# Minibinder design review: a GrpB family protein from Anaerolineaceae

Target, GrpB family protein: MLVADAAIGIILEELTEVWIEHIGSTAVPGLAGSGIIDLMLISSPDQIEPVQKALDRLGFQQPHPNDPLSSTPLVRVASMPYEGKSYLINLYIVDKDSPRVNQFRTFRDRLRLDPAFRSAYQDLKRSFFARGSLSPSEYTRVKSEFIQRALS

Starting binder: QNWKVTFAALLWFYRNGHLTAEEFLSQLEEAIREAGGDIEAQAEYIADKLRKKGLHDLAEKILEFAASQ

Structure prediction before any mutation:
Amino acid sequence: MLVADAAIGIILEELTEVWIEHIGSTAVPGLAGSGIIDLMLISSPDQIEPVQKALDRLGFQQPHPNDPLSSTPLVRVASMPYEGKSYLINLYIVDKDSPRVNQFRTFRDRLRLDPAFRSAYQDLKRSFFARGSLSPSEYTRVKSEFIQRALS
Amino acid sequence: QNWKVTFAALLWFYRNGHLTAEEFLSQLEEAIREAGGDIEAQAEYIADKLRKKGLHDLAEKILEFAASQ
Repeated sequence: MLVADAAIGIILEELTEVWIEHIGSTAVPGLAGSGIIDLMLISSPDQIEPVQKALDRLGFQQPHPNDPLSSTPLVRVASMPYEGKSYLINLYIVDKDSPRVNQFRTFRDRLRLDPAFRSAYQDLKRSFFARGSLSPSEYTRVKSEFIQRALS
Repeated sequence: QNWKVTFAALLWFYRNGHLTAEEFLSQLEEAIREAGGDIEAQAEYIADKLRKKGLHDLAEKILEFAASQ
């Protein structure tokens, strides 16, 4: 996906010794999604603060207080134009020793390989749209619970 | 300040053959304007960033574009 490649490319021009992976549903070919691009930036623990400062200088921002992601630590957001559309980027900054690295990878890989799990995730997303709104903390909790199911 | 990631992205697309110089200028001006800014006010900052990346012809085009506004 060219937008994900561009986002990764501009970050890697400013940061060395980090790994960035395309994660979430837009990393799964053919999966219907919101058009939000989720990226995982993996860093050593001592580099997390410098990484945040570099992303802030590049123009990434903390989520707006009203955004469901506002309750998620170590997240930065931006938008990028491509072919007349605006793409939202969620960048998750993750300690290389955190279990979140394998959680994000397992979730993506299961979406890629397991049609029943993929369908269950699509049904969950559809139910969010049908019910309207959840509080930011409620949205984060529900998504985290689904991700935990992927790990079992 | 929310146009800086867009500037970096547009520049990445330009350098990788996905945008012409004209498309880069037009889309960057639009992004700055939609963010409430003015490309004339930002022209020297943008040109400096482009020169530091060795893009001297594009830096001159930004300055010429801004002066024509």

All structures and binding changes described here are computed predictions, not laboratory measurements.

## Round 1: V5M

Binder Val5, in helix 1, rests against target Gly59, Phe60 and Ala78. With V5M, binding is predicted to be far looser than for the parent sequence, here the starting binder. Met5 keeps Phe60 but trades the other two for target Ile10 and Met80, suggesting that a long side chain cannot settle where valine does.

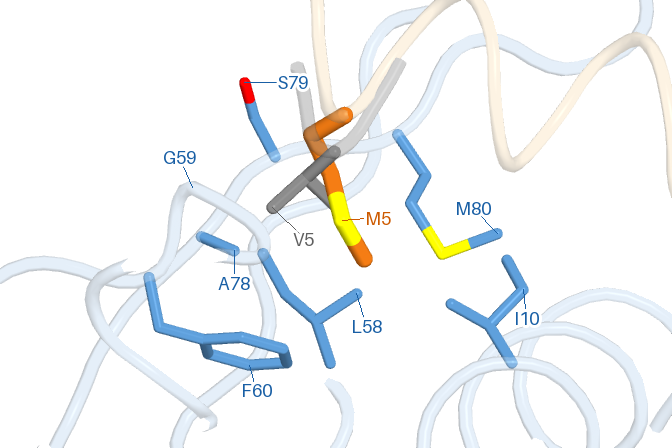
V5M, with the old side chain gray, the new one orange and target residues, including Ile10, Phe60 and Met80, blue. Dashes in these pictures mark polar contacts in a single prediction; some don't hold up in repeat predictions, and the text doesn't count them.

## Round 2: V5R and R15K

V5R puts a charge against target Gly59, Phe60 and Ala78, while R15K changes a helix 1 residue that grazes target Glu13. The pair is predicted to weaken binding greatly. No reliable pose emerges. Arginine probably suits the nonpolar patch poorly, though this round cannot separate the mutations.

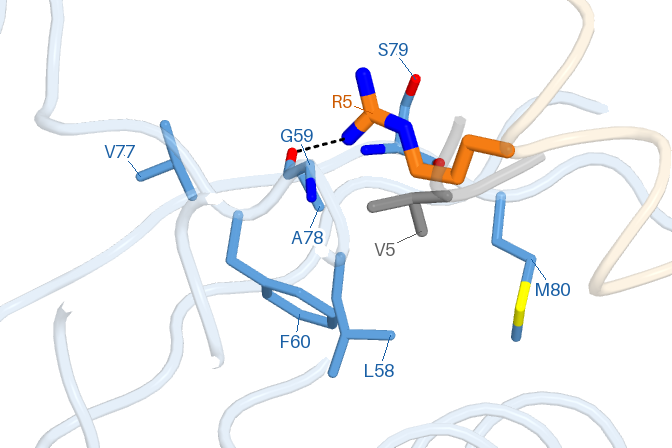
V5R beside target Gly59, Phe60 and Ala78.

## Round 3: V5T and T6E

V5T swaps a methyl of binder Val5 for a hydroxyl, and T6E replaces its neighbour, which lies on target Pro81. Introducing both is expected to lower binding sharply. The pose shifts, with Thr5 keeping valine's partners and both new residues hydrogen bonding to target Ser79. These bonds apparently do not repay the cost of placing polar groups on a largely nonpolar surface.

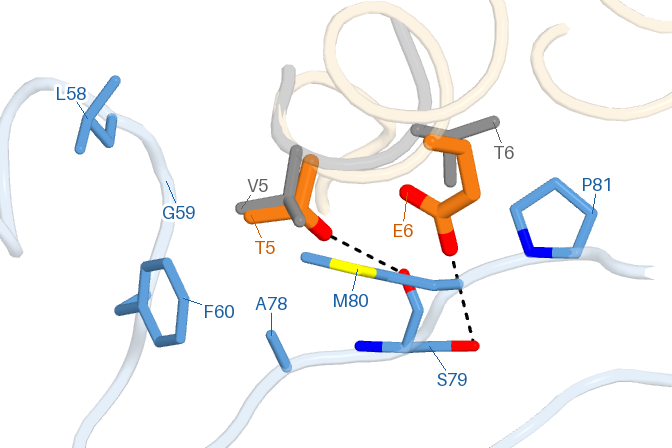
V5T and T6E near target Phe60, Ser79 and Pro81.

## Round 4: V5S

V5S makes the binder residue facing target Gly59, Phe60 and Ala78 smaller and polar. If tested, it is expected to come out far behind the parent sequence. The binder's placement becomes uncertain, plausibly because serine lacks the methyl groups that fill this site.

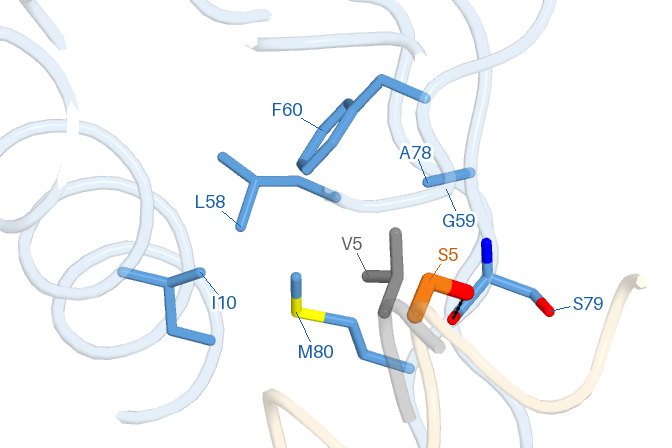
V5S next to target Gly59, Phe60 and Ala78.

## Round 5: A8V

Binder Ala8, in helix 1, meets Ile10 on a target helix. The A8V variant is predicted to bind much more loosely than the parent sequence. It has no dependable pose. Valine branches close to the backbone, which may crowd the meeting helices or destabilize the binder's own.

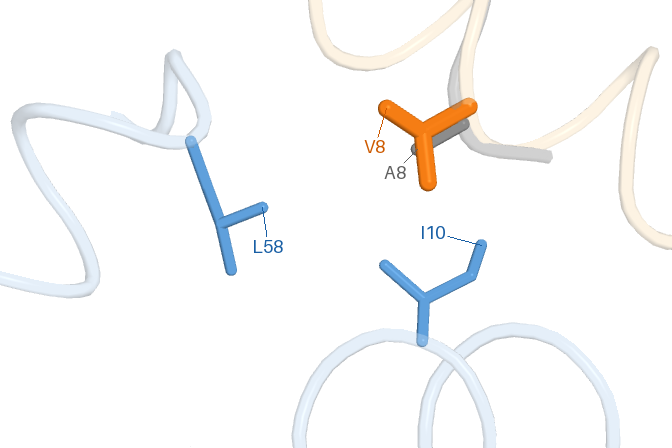
A8V with target Ile10 and Leu58.

## Round 6: A8L and F13G

A8L enlarges the side chain facing target Ile10, and F13G removes a helix 1 ring that contacts target Leu2, Ala6 and Tyr82. Together they weaken predicted binding. Binder Leu8 reaches target Ile10 and Glu14, and binder Lys49 and Lys53 gain salt bridges to Glu14. However, Gly13 makes no lasting contact, and binder Trp12 and His18 leave target Leu2. Losing the ring may outweigh the gains.

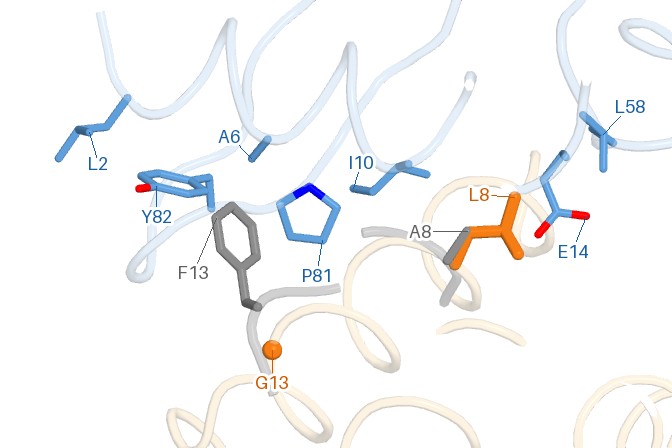
A8L and F13G among target Leu2, Ile10, Glu14 and Tyr82.

## Round 7: W12Y and H18E

Binder Trp12, in helix 1, spans target Leu2, Asp5, Ala6, Gly9 and Ile10, and binder His18, in a loop, also touches Leu2. Introducing W12Y and H18E is predicted to lower binding. Tyr12 retains only Ala6, Glu18 merely brushes target Tyr82, and binder Phe13 loses Leu2. Reduced coverage of the target helix is the likely cost.

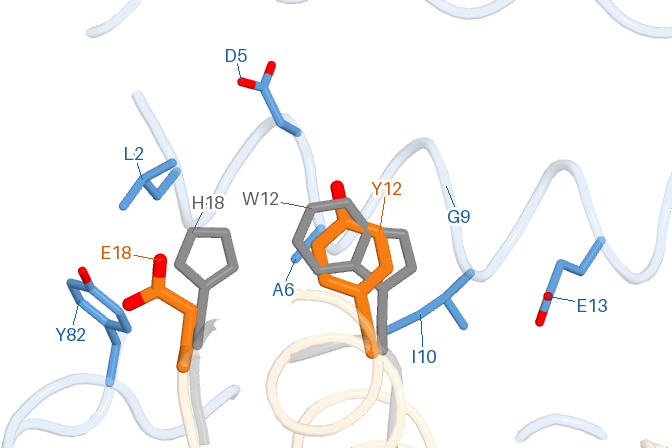
W12Y and H18E near target Leu2, Ala6, Ile10 and Tyr82.

## Round 8: T6F

T6F places an aromatic ring where binder Thr6 meets target Pro81. In a test, it is expected to finish about level with the parent sequence, which is retained. Phe6 covers target Ser79, Met80 and Pro81, binder Asn2 hydrogen bonds to Ser79, and binder Leu10 reaches Pro81. There seems to be room here, but the added contacts bring no clear benefit.

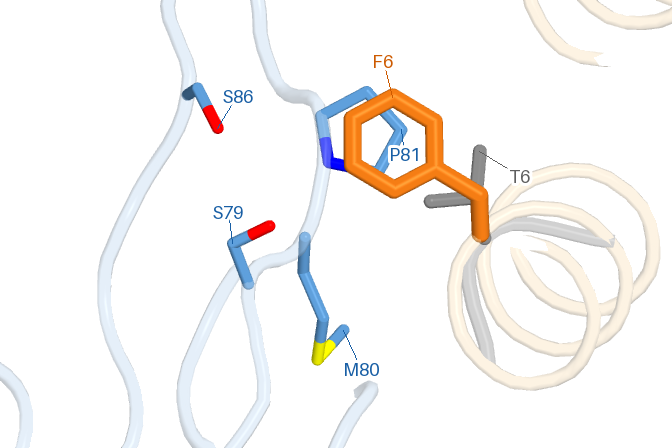
T6F beside target Ser79, Met80 and Pro81.

## Round 9: W12E

W12E replaces the binder's broad indole, which lies along the target helix from Leu2 to Ile10, with an acidic side chain. It severely weakens modelled binding. No trustworthy pose remains, probably because glutamate offers little nonpolar surface and brings a like charge near target Asp5.

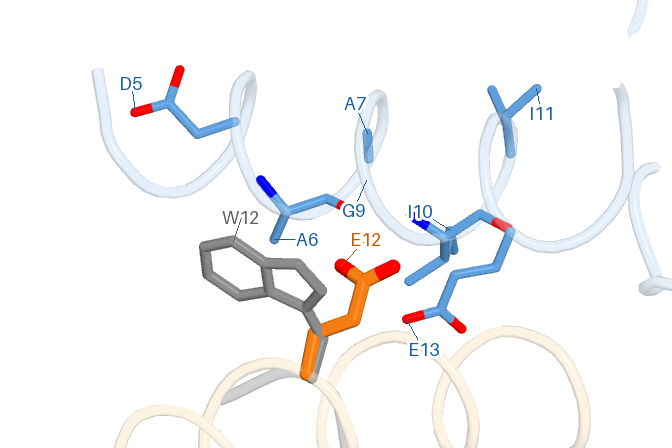
W12E, laid onto the parent's pose, with target Asp5, Ala6, Gly9 and Ile10.

## Round 10: A9G

Binder Ala9, in helix 1, sets its methyl against target Met80. Introducing A9G is predicted to raise binding, and this variant becomes the parent sequence. Gly9 only skims target Ile10 and Met80, while binder Phe13 gains contact with Met80. Removing the methyl may let the ring fit more closely, enough to offset glycine's usual cost in a helix.

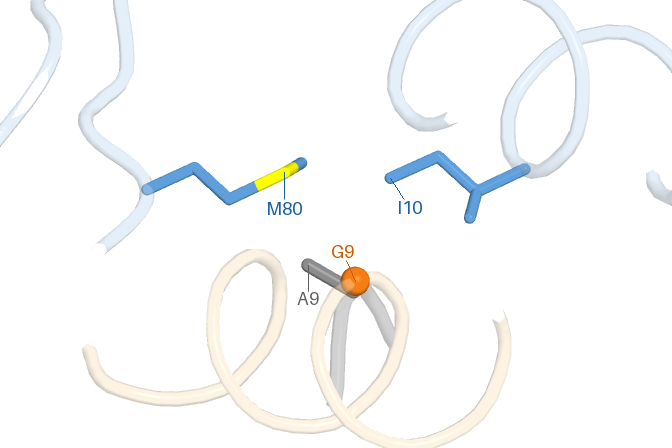
A9G with target Ile10 and Met80.

## Round 11: N2D

In the new parent sequence, binder Asn2, at the start of helix 1, leans on target Gln61. N2D is predicted to bind about on par and is not carried forward. Asp2 hydrogen bonds to Gln61, but competition from water may leave that bond worth little.

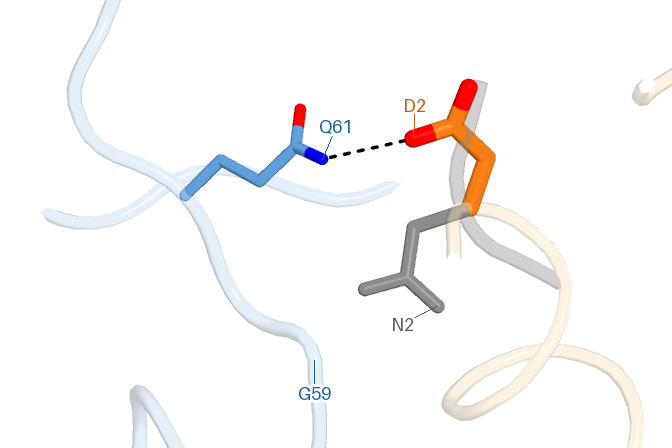
N2D near target Gly59 and Gln61.

## Round 12: N2Q and V5M

N2Q lengthens the binder residue beside target Gln61, and V5M lengthens the one on target Gly59, Phe60 and Ala78. If tested, the pair is expected to trail the parent sequence by a wide margin. Gln2 hardly reaches Gln61. Met5 keeps valine's partners and adds target Ile10, but binder Trp12 loses target Gly9. Given round 1, methionine's bulk is the likelier cause.

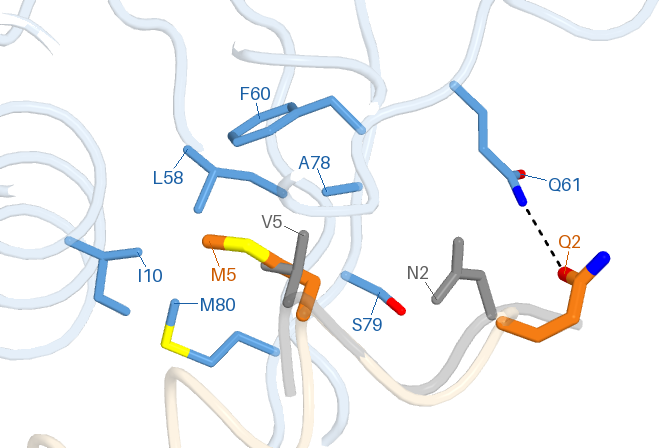
V5M and N2Q among target Ile10, Phe60, Gln61 and Ala78.

## Round 13: F13H and K53R

Binder Phe13 now contacts target Leu2, Val3, Ala6, Met80 and Tyr82, while binder Lys53, in helix 3, forms a salt bridge with target Glu13. With F13H and K53R, computed binding is far looser. The binder cannot be placed reliably. Since arginine preserves the charge, suspicion falls on the polar histidine in a hydrophobic site, although neither mutation is isolated.

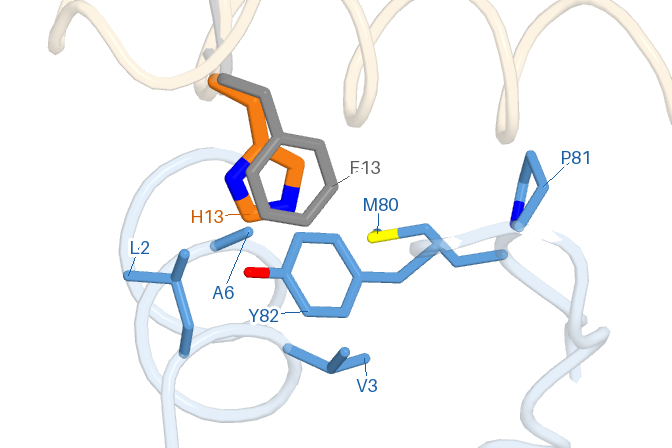
F13H, laid onto the parent's pose, with target Leu2, Val3, Met80 and Tyr82.

## Round 14: V5N

V5N presents an amide to target Gly59, Phe60 and Ala78 in place of valine's methyls. It is predicted to weaken binding greatly. The pose is unresolved, consistent with a site that compensates a polar group poorly for shedding water.

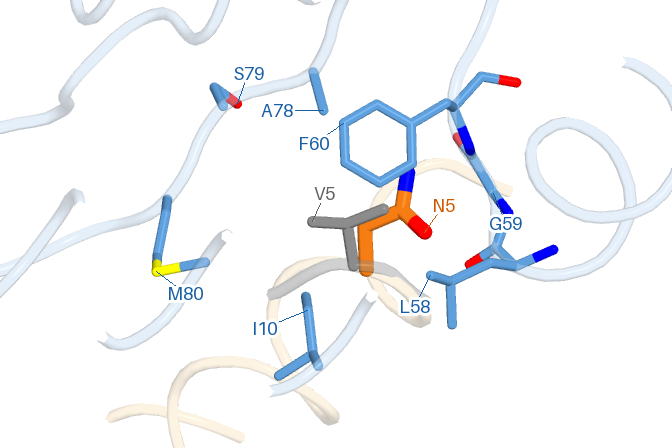
V5N, overlaid on the parent's pose, beside target Gly59, Phe60 and Ala78.

## Round 15: V5R

V5R, this time alone, replaces the binder valine on the same patch around target Phe60. Introducing it is expected to lower binding steeply. Again no convincing pose forms. Arginine is thus damaging without R15K, presumably because it is both long and charged.

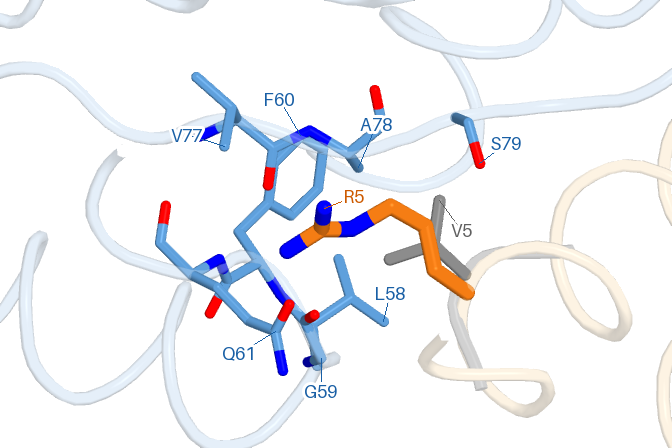
V5R, overlaid on the parent's pose, near target Gly59, Phe60 and Ala78.

## Round 16: A8M and R15A

A8M extends the binder side chain on target Ile10, and R15A removes the arginine that lightly touches target Glu13. If tested, this variant is expected to fall behind the parent sequence. Met8 still contacts Ile10, Ala15 has no stable partner, and binder Trp12 loses target Gly9. Bulk at position 8 may nudge Trp12 aside, though the lost arginine could also matter.

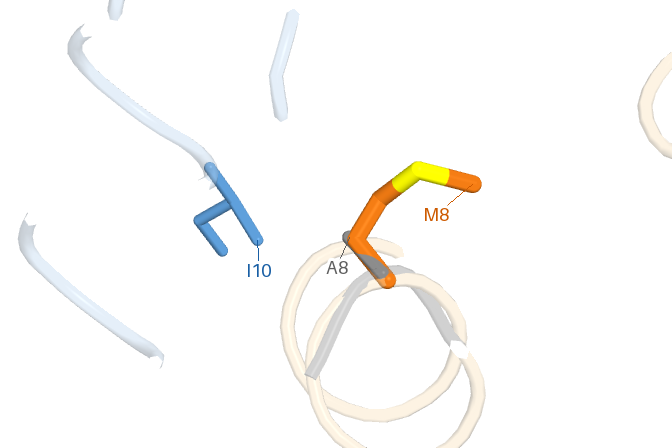
A8M beside target Ile10.

## Round 17: K4R and Q42M

Binder Lys4, in helix 1, makes only glancing contact with target Arg57, Leu58 and Gly59, and binder Gln42, in helix 3, has no consistent target partner. With K4R and Q42M, binding is predicted to be tighter, and both join A9G in the parent sequence. Arg4 hydrogen bonds to the Arg57 backbone and lies against Leu58, while binder Asn2 gains hydrogen bonds to target Ser79. Met42 stays off the interface, so arginine's reach and hydrogen bond donors are the more plausible source of the gain, though the mutations arrive together.

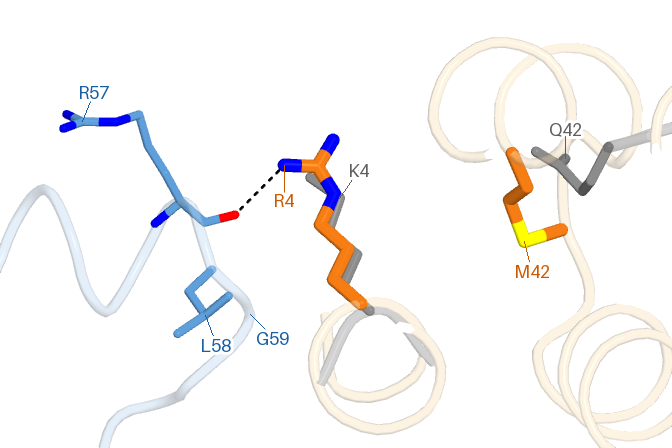
K4R and Q42M, with target Arg57, Leu58 and Gly59.

## Round 18: R4D

R4D shortens the binder side chain that holds target Arg57 and Leu58, and reverses its charge. It weakens predicted binding drastically. Asp4 scarcely meets target Leu58 and Gly59, binder Asn2 loses its bond to the target Ser79 backbone, and binder Lys53 loses its salt bridge to target Glu13. Aspartate cannot donate arginine's hydrogen bond, which may help seat the wider interface.

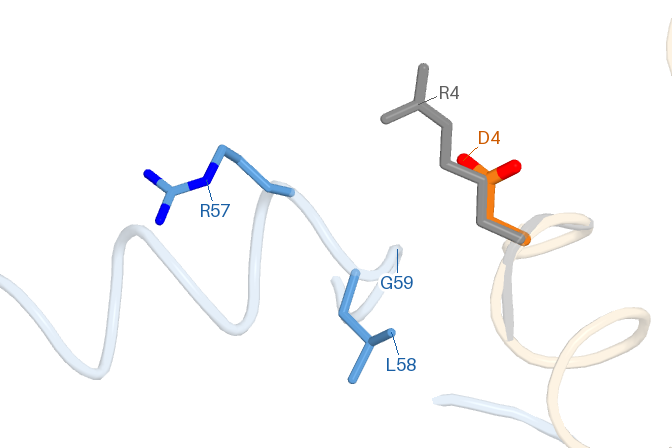
R4D next to target Arg57, Leu58 and Gly59.

## Round 19: N2D and F13Q

Binder Asn2 now hydrogen bonds to target Ser79, and binder Phe13 sits among target Leu2, Val3, Ala6, Met80 and Tyr82. Introducing N2D and F13Q is predicted to lower binding greatly. Asp2 loses the Ser79 bonds. Gln13 hydrogen bonds to the backbone of target Pro81 and Glu83 but keeps only Tyr82 of the ring's partners, and binder Trp12 and His18 leave Leu2. Lost hydrophobic packing probably contributes, and so may N2D, whose neutral result predates the parent's Ser79 bonds.

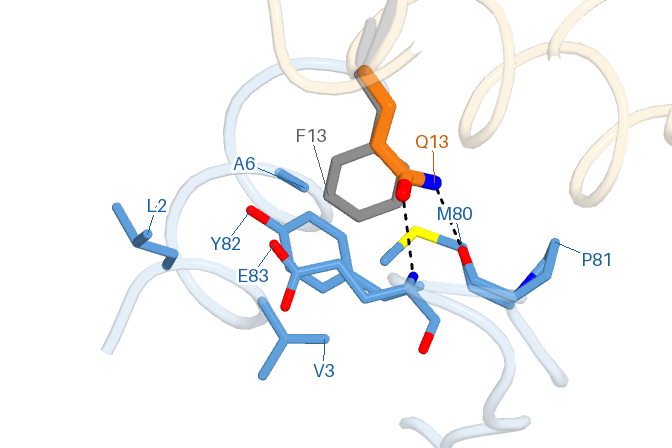
F13Q among target Leu2, Pro81, Tyr82 and Glu83.

## The final design

The best design carries K4R, A9G and Q42M. It is predicted to bind far better than the starting binder, with a confidently modelled interface.

Final binder: QNWRVTFAGLLWFYRNGHLTAEEFLSQLEEAIREAGGDIEAMAEYIADKLRKKGLHDLAEKILEFAASQ

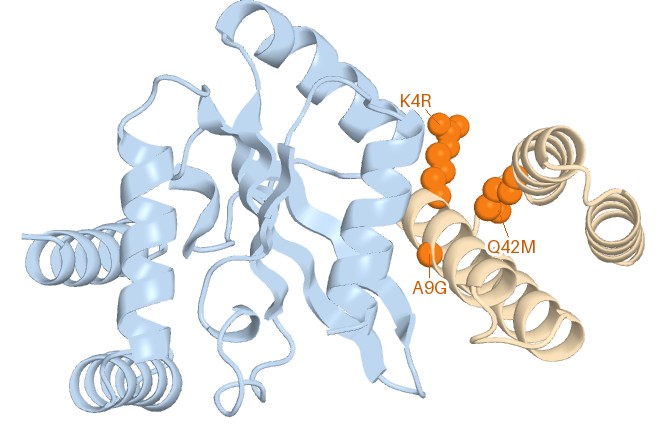
The final complex, with the target pale blue, the binder pale orange and the side chains that differ from the start as orange spheres.

## What this target wants from a binder

The predictions favor a closely fitting, mostly nonpolar face on binder helix 1. Position 5 calls for compact, hydrophobic valine against target Gly59, Phe60 and Ala78, as every variant with a longer, polar or charged residue there fares far worse. Large aromatics suit positions 12 and 13, with Trp12 along the target helix from Leu2 to Ile10 and Phe13 between that helix and target Met80 and Tyr82. Small residues are favored in between, alanine at 8 and glycine at 9, while position 6 tolerates threonine or phenylalanine.

Around this core, the favored design pairs binder Arg4 with the target Arg57 backbone, binder Asn2 with target Ser79, binder His18 with target Leu2 and binder Lys53 with target Glu13. The predictions argue against aspartate at 4, added bulk at 8, and exchanging the packing at 5, 12 or 13 for polar side chains, even ones that form new hydrogen bonds.